# Nanobody substitutions against a Treponema HigA antidote protein

Target, a HigA family addiction module antidote protein from Treponema sp. (possibly a single domain of it): MSGATFPSPGEILRKQFMNTRGISIYRLAKDSGIPATRVSGILRGQRKINAESALRLARYFGNDPEYWLGIQNRYDLAEERRRLTDALSKIRSVS

Starting design, a 113-residue nanobody: DVQLQASGGGSVQAGGSLRLSCVASQNIEDIPLMGWYRQVPGSQRERVALIVFETPLYAGSVEGRFTISRDNAKNSIYLQMNNLKPEDSAVYYCRAVDPRVYWGQGTQVTVSS

Predicted starting complex, target first:
Amino acid sequence: MSGATFPSPGEILRKQFMNTRGISIYRLAKDSGIPATRVSGILRGQRKINAESALRLARYFGNDPEYWLGIQNRYDLAEERRRLTDALSKIRSVS
Amino acid sequence: DVQLQASGGGSVQAGGSLRLSCVASQNIEDIPLMGWYRQVPGSQRERVALIVFETPLYAGSVEGRFTISRDNAKNSIYLQMNNLKPEDSAVYYCRAVDPRVYWGQGTQVTVSS
């Protein structure tokens, strides 16, 4: 059964981008302009990748801000759907 | 590594339609970002359409005329191009990001007035 869990954006950033290139929190923060505390918070799942961080990460790693926002959005929706199942079932769609 | 095979280019008259296809070498269901770019000689490649998981995004110049779609069963994305204009003439490239960037070979689209 594929798709049961998604890695967090912080896990992807650490494992697929930083570790593979030997990039430290300090170096990423210095060269991207994202504050080191925010980088650390993203890696620990304490902070989301927002639009500014997505733009800076995309420029630094040579990909797209939509990549970063997309993995964050998919992760957030998966987490919130699990938490909000009952609450959402009580909302009636407007017609 | 993801290998991408683009096809479907050709020549059409202005106002015509074409459908581009891009087949990936592996399952695309979990690839976060795929899309289409185009390039005219002497210019940089420009973004045409992206699909972020299942959500499409378009360049303003093609919005309302082009539709990107994804068929996970066929490991493919498509670009339906309607109401084509001469300025849409370019080499079109398929692109995937997971997490590295992969490009397909180009397919030529030529729109004559």

The site is mostly helical. The target's D64, in a loop, and E66, in a helix, form an acidic patch. Y67, G70 and I71 offer a largely nonpolar surface, with the positive R74 further along, while Q16 and F17 belong to another helical stretch.

In the starting design, the nanobody's R47 and R95 form salt bridges at the acidic patch, and its Y37 adds a hydrogen bond to D64. Its P32, L33 and V97 surround the target's Y67, its F53 covers G70, I71 and R74, and its D30 pairs with R74. Residues are numbered sequentially along each chain, not by an antibody scheme.

All structures and outcomes here are computed predictions, and none has been checked by measurement. Each candidate is made from the best design so far, called the template, and is compared with it.

## V97→I

The candidate with V97→I in CDR3 scores far below the template. The nanobody's V97 rests against the target's Y67, and with isoleucine in its place the complex has no reliably predicted arrangement. The substitution adds only one carbon and keeps the branched, hydrophobic character, so the size of the loss suggests that there is little spare room here. The template keeps V97.

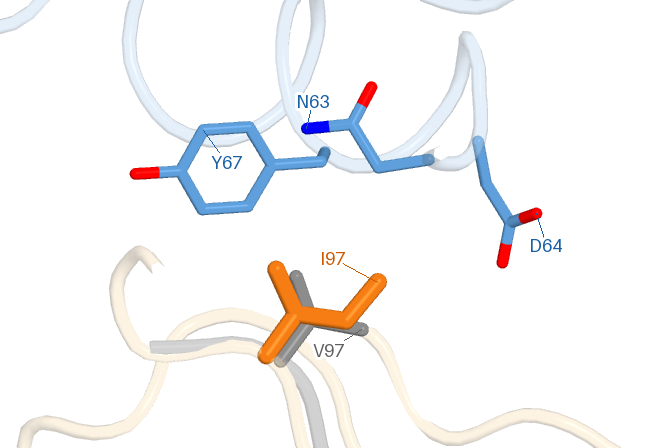
V97→I near the target's N63, D64 and Y67, with the old side chain in gray, the new one in orange and target residues in blue. Dashes in these pictures mark polar contacts in a single prediction; only those that persist from model to model count as bonds in the text.

## L33→G

With L33→G in CDR1, predicted affinity decreases sharply. The leucine lies across the target's D64, E66 and Y67, spanning the acidic patch and the aromatic ring. Glycine removes that side chain entirely and makes the backbone more flexible. The candidate has no dependable binding mode to inspect, but lost packing at the center of the site is a plausible cause. L33 stays.

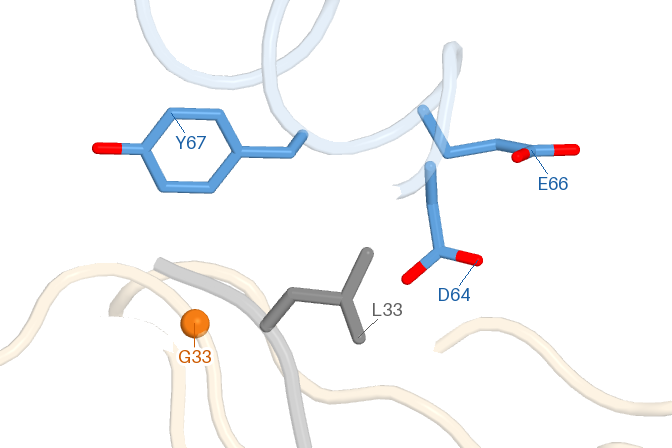
L33→G beside the target's D64, E66 and Y67.

## P99→A

P99→A, in CDR3, is computed to be favorable. The proline sits against the target's Q16 and F17, whereas alanine only grazes those two residues, R21 and Y67. Meanwhile, the nanobody's V101 gains a contact with the target's N63.

Lighter contact at position 99 does not itself explain a gain. Proline's ring restricts the backbone, and removing it may let CDR3 settle more comfortably, which would fit the new contact two residues away. This candidate becomes the template.

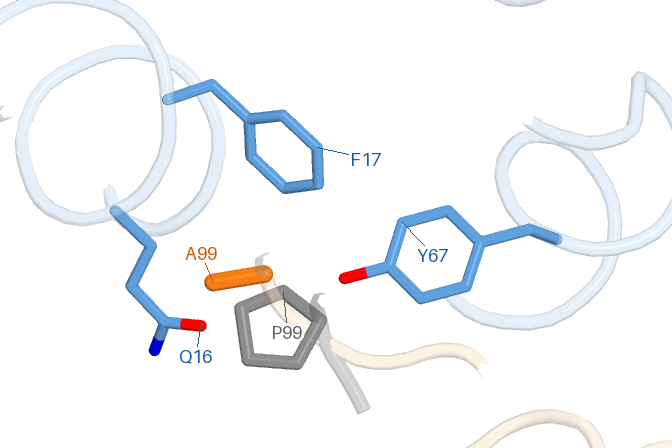
P99→A with the target's Q16, F17 and Y67.

## R100→G

R100→G leaves the score essentially unchanged. This CDR3 arginine only brushes the target's R21, and glycine makes no consistent contact with the target. A long side chain that can be removed at no apparent cost is probably contributing little. With no gain either, the template retains R100.

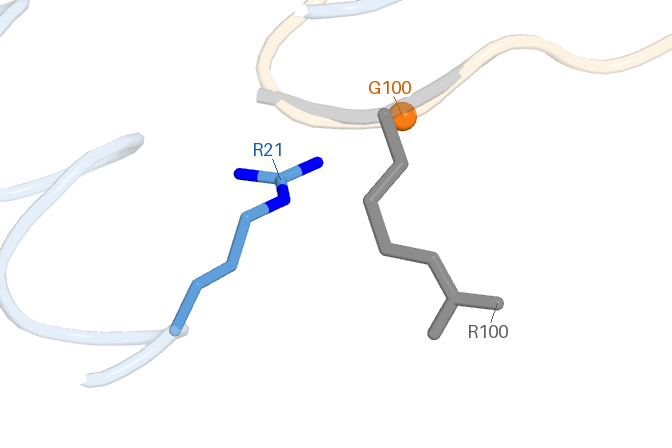
R100→G near the target's R21.

## R95→P

The CDR3 substitution R95→P is far inferior by the score. The arginine forms a salt bridge with the target's D64, and without it the nanobody cannot be placed on the target with confidence. Proline removes the positive charge and may also distort the strand leading into CDR3, so this candidate alone cannot separate a lost interaction from a disturbed backbone. R95 is kept.

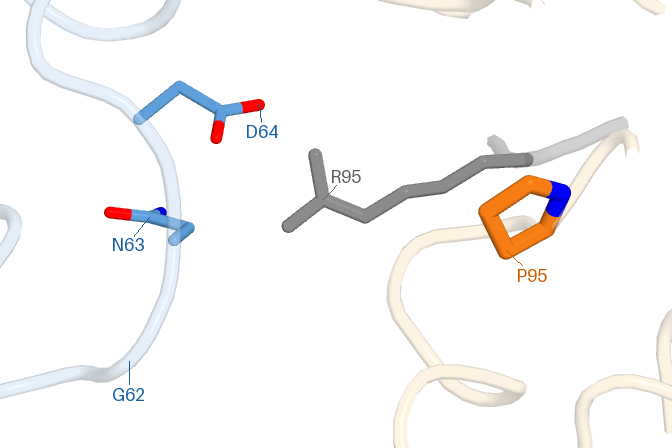
R95→P, with the variant laid onto the earlier design's pose, beside the target's G62, N63 and D64.

## L50→R

Predicted affinity increases with L50→R in CDR2. Leucine offers only nonpolar contact to the target's E66, while arginine forms salt bridges with both D64 and E66. Matching the charge of the acidic patch is the likely benefit.

The neighbors adjust as well: the nanobody's R47 gives up its bridge to E66, and its L57 regains a contact with that glutamate. The new arginine thus partly takes over an existing role. R50 is carried forward alongside A99.

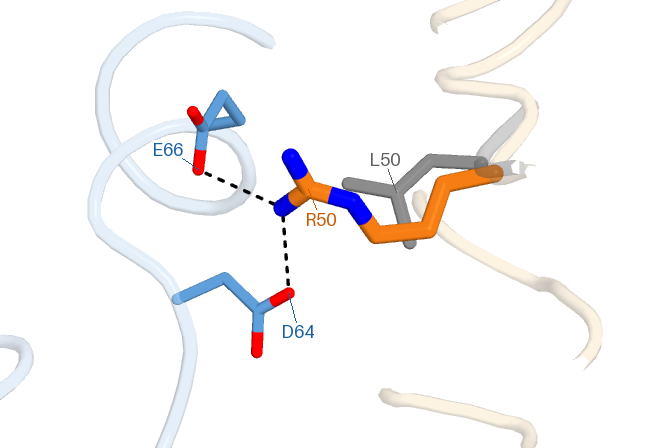
L50→R at the target's D64 and E66.

## L57→I

The candidate with L57→I scores level with the template. Both isomers lie against the target's E66 from this CDR2 position, so moving the branch point preserves the contact. The position seems indifferent to this small change of shape, and L57 remains.

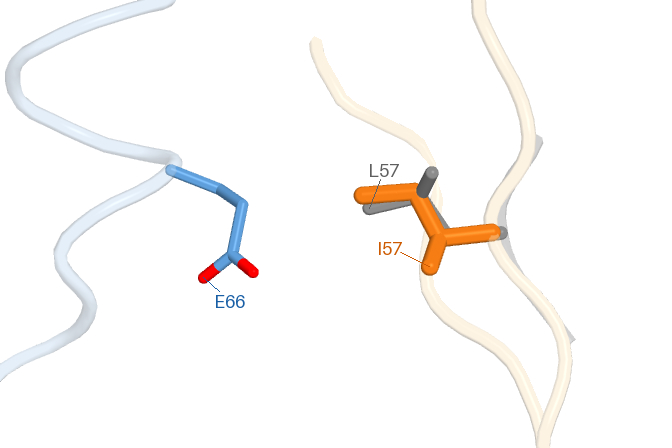
L57→I next to the target's E66.

## R100→G in the R50 template

Made in the template that now carries R50, R100→G is again computed to be neutral. Here the nanobody's R100 lies against the target's R21, bringing two positive charges close together, and glycine makes no lasting contact. Relief of repulsion might offset the lost packing, or both effects might simply be small. The substitution is not adopted.

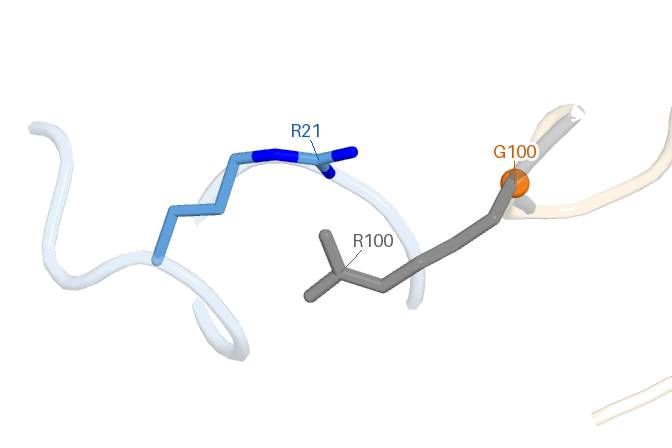
R100→G in the R50 template, with the target's R21.

## L33→M/R50→A/D98→T

The combination L33→M/R50→A/D98→T scores above the template. In CDR1, methionine keeps leucine's contacts with the target's D64 and Y67 but not the one with E66. In CDR2, alanine gives up both of R50's salt bridges and has no stable contact of its own. In CDR3, threonine lightly touches the target's F17 and Y67, much as aspartate does, but carries no charge and no longer reaches Q16.

Elsewhere, the nanobody's framework R47 now bridges to both D64 and E66, and its E54 gains a salt bridge with the target's R74. One reading is that the acidic patch is well served by either R47 or R50, so position 50 need not be charged when R47 is engaged. Because the three substitutions arrive together, none can be credited individually. All three enter the template.

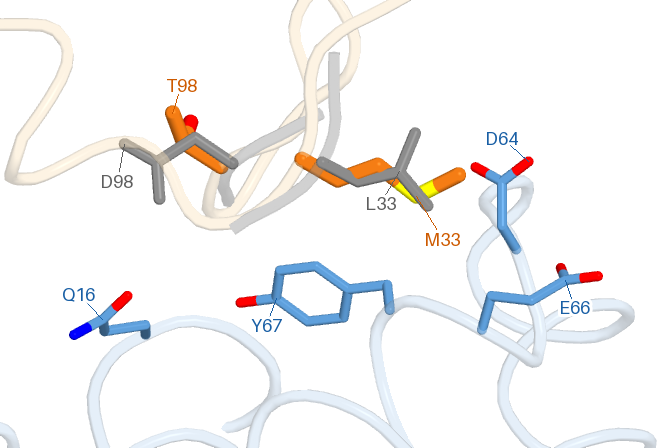
L33→M and D98→T with the target's Q16, D64, E66 and Y67.

## R95→I

R95→I is computed to be strongly unfavorable. The template's salt bridge from R95 to the target's D64 is no longer possible, and the prediction does not settle on a trustworthy complex. Isoleucine generally suits a strand, so backbone distortion is a weaker explanation than it is for proline. What the two replacements share is the loss of a long, positive side chain, which points to the pairing with D64 as the important feature. The template holds on to R95.

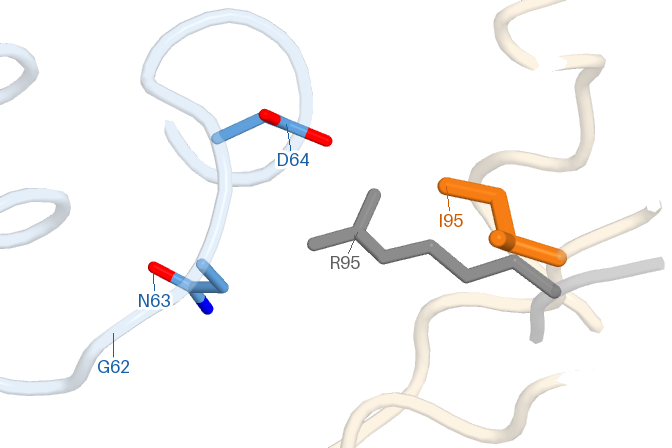
R95→I beside the target's G62, N63 and D64.

## R100→K

Predicted affinity holds about steady with R100→K. The arginine sits near the like-charged R21 of the target, while lysine keeps the charge but makes no persistent contact. The candidate also loses the bridge from the nanobody's E54 to R74 and a contact from its V97 to N63, with no clear penalty. As with glycine, position 100 appears to matter little, and R100 stays.

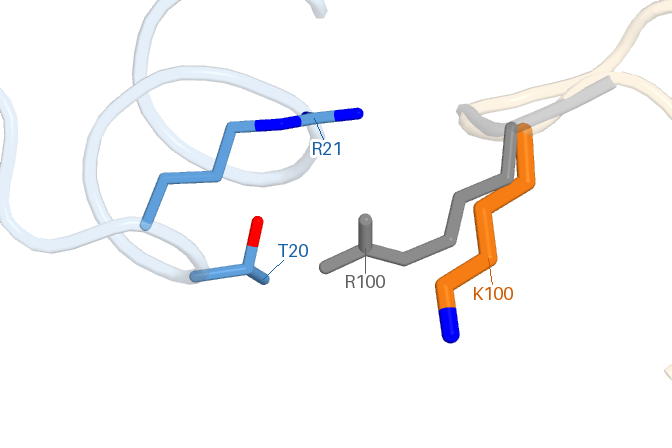
R100→K near the target's T20 and R21.

## P32→I

By the score, P32→I in CDR1 is equivalent to the template. Proline packs against the target's Y67 and I71, and isoleucine keeps both contacts while extending to M1. The extra reach brings no benefit, perhaps because a residue at the end of a chain tends to be mobile. Either nonpolar side chain seems to suit this surface, and the template keeps P32.

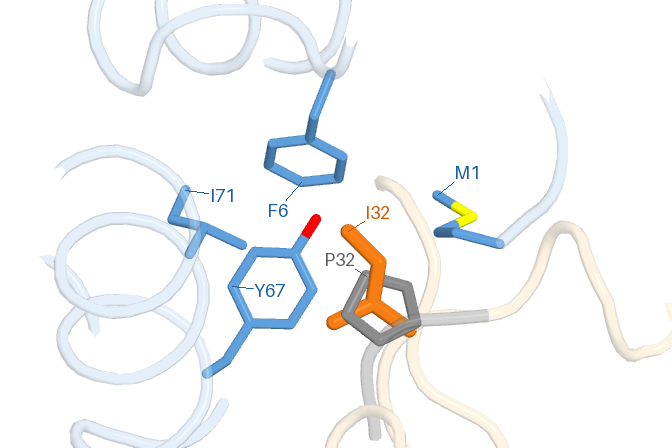
P32→I among the target's M1, F6, Y67 and I71.

## F53→G

F53→G in CDR2 causes a large decrease in predicted affinity. In the template, the phenyl ring covers the target's F6, G70, I71 and R74. Since G70 has no side chain, a bulky group can lie close to the helix there. Glycine at position 53 holds none of these contacts, and the neighboring E54 loses its bridge to R74. Uncovering this largely nonpolar patch is the likely cost, though added loop flexibility could contribute. F53 is retained.

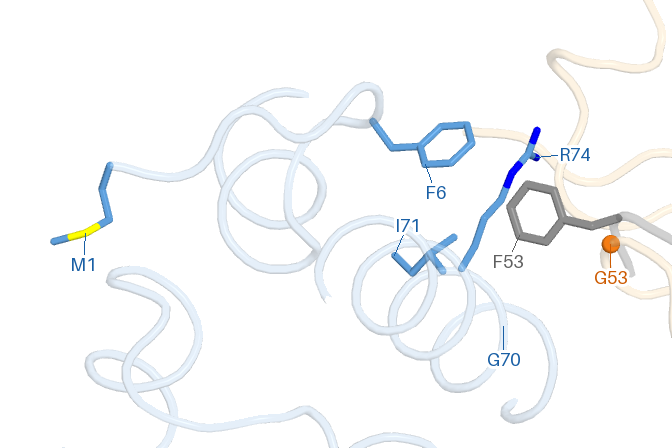
F53→G with the target's M1, F6, G70, I71 and R74.

## A99→S

A99→S makes no appreciable difference to the score. In the current template, the nanobody's A99 rests on the target's Q16 and forms a backbone hydrogen bond with R21. Serine preserves both interactions, and its hydroxyl finds no additional partner. Either small residue appears to suit this part of CDR3, so A99 remains.

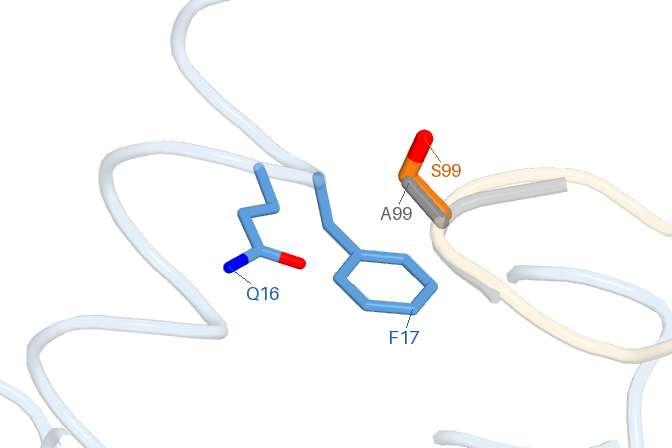
A99→S beside the target's Q16 and F17.

## F53→A

The candidate with F53→A scores far below the template. Alanine maintains none of the ring's contacts with the target's F6, G70, I71 and R74. The nanobody's E54 again loses its bridge to R74, and a new contact from its V52 to E66 does not compensate. Alanine is less flexible than glycine yet also does poorly, which favors missing bulk as the explanation for both. F53 stays in the template.

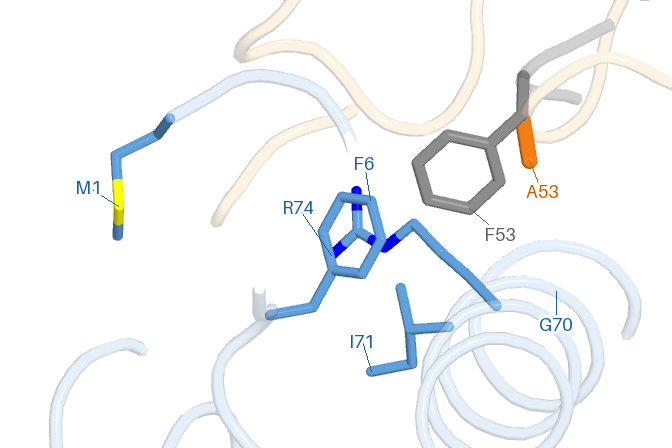
F53→A with the target's M1, F6, G70, I71 and R74.

## F53→I

With F53→I, predicted affinity is about the same as the template's. Isoleucine keeps the contacts with the target's G70 and R74, although it gives up F6 and I71. As in the alanine candidate, the nanobody's V52 gains a contact with E66 and its E54 loses the bridge to R74.

Those shared changes cannot account for the gap between alanine and isoleucine. The better inference is that position 53 needs enough hydrophobic bulk to reach the helix, and that an aromatic ring is optional. The template is unchanged.

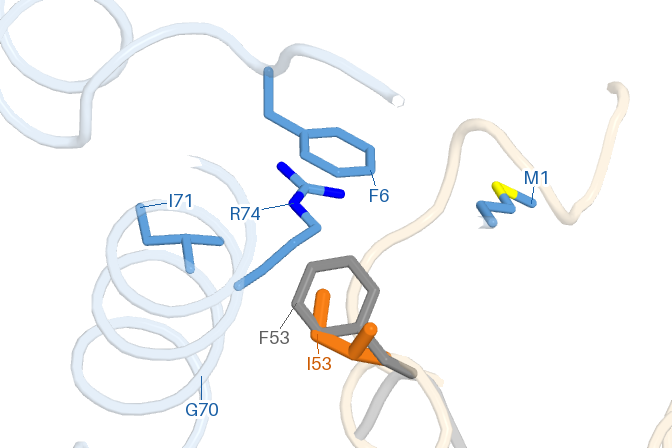
F53→I with the target's M1, F6, G70, I71 and R74.

## The final design

The best design overall is the one produced by L33→M/R50→A/D98→T: DVQLQASGGGSVQAGGSLRLSCVASQNIEDIPMMGWYRQVPGSQRERVAAIVFETPLYAGSVEGRFTISRDNAKNSIYLQMNNLKPEDSAVYYCRAVTARVYWGQGTQVTVSS

It differs from the start by L33→M/L50→A/D98→T/P99→A, with position 50 having passed through arginine on the way. It scores far above the starting design, and its interface is predicted with confidence.

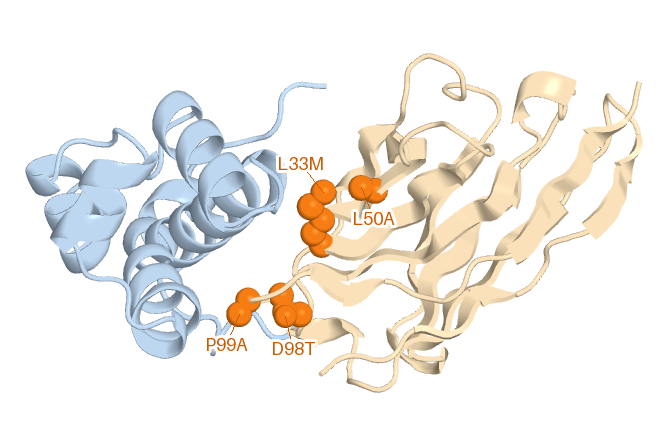
The whole final complex, with the target in pale blue, the nanobody in pale orange and the side chains that differ from the start as orange spheres.

## What this target wants from a binder

The predictions favor positive charge at the target's acidic patch. The nanobody's R95 pairs with D64, and both uncharged replacements are heavily penalized. A second arginine reaches both D64 and E66, from position 47 in the final design and from position 50 in an earlier template.

Around the target's Y67, they favor well-fitted nonpolar side chains: valine at nanobody position 97, leucine or methionine at 33, and proline or isoleucine at 32. Over the target's G70 and R74, they favor a large hydrophobic residue at 53, either phenylalanine or isoleucine. Near the target's Q16 and R21, alanine at 99 is preferred to proline, and serine does as well as alanine.

Positions 57 and 100 tolerate the substitutions tried, and the bridge from the nanobody's E54 to R74 appears dispensable. The changes that the predictions argue against are removing the arginine at 95, enlarging V97 to isoleucine, stripping the side chain from 33, and shrinking 53 to alanine or glycine.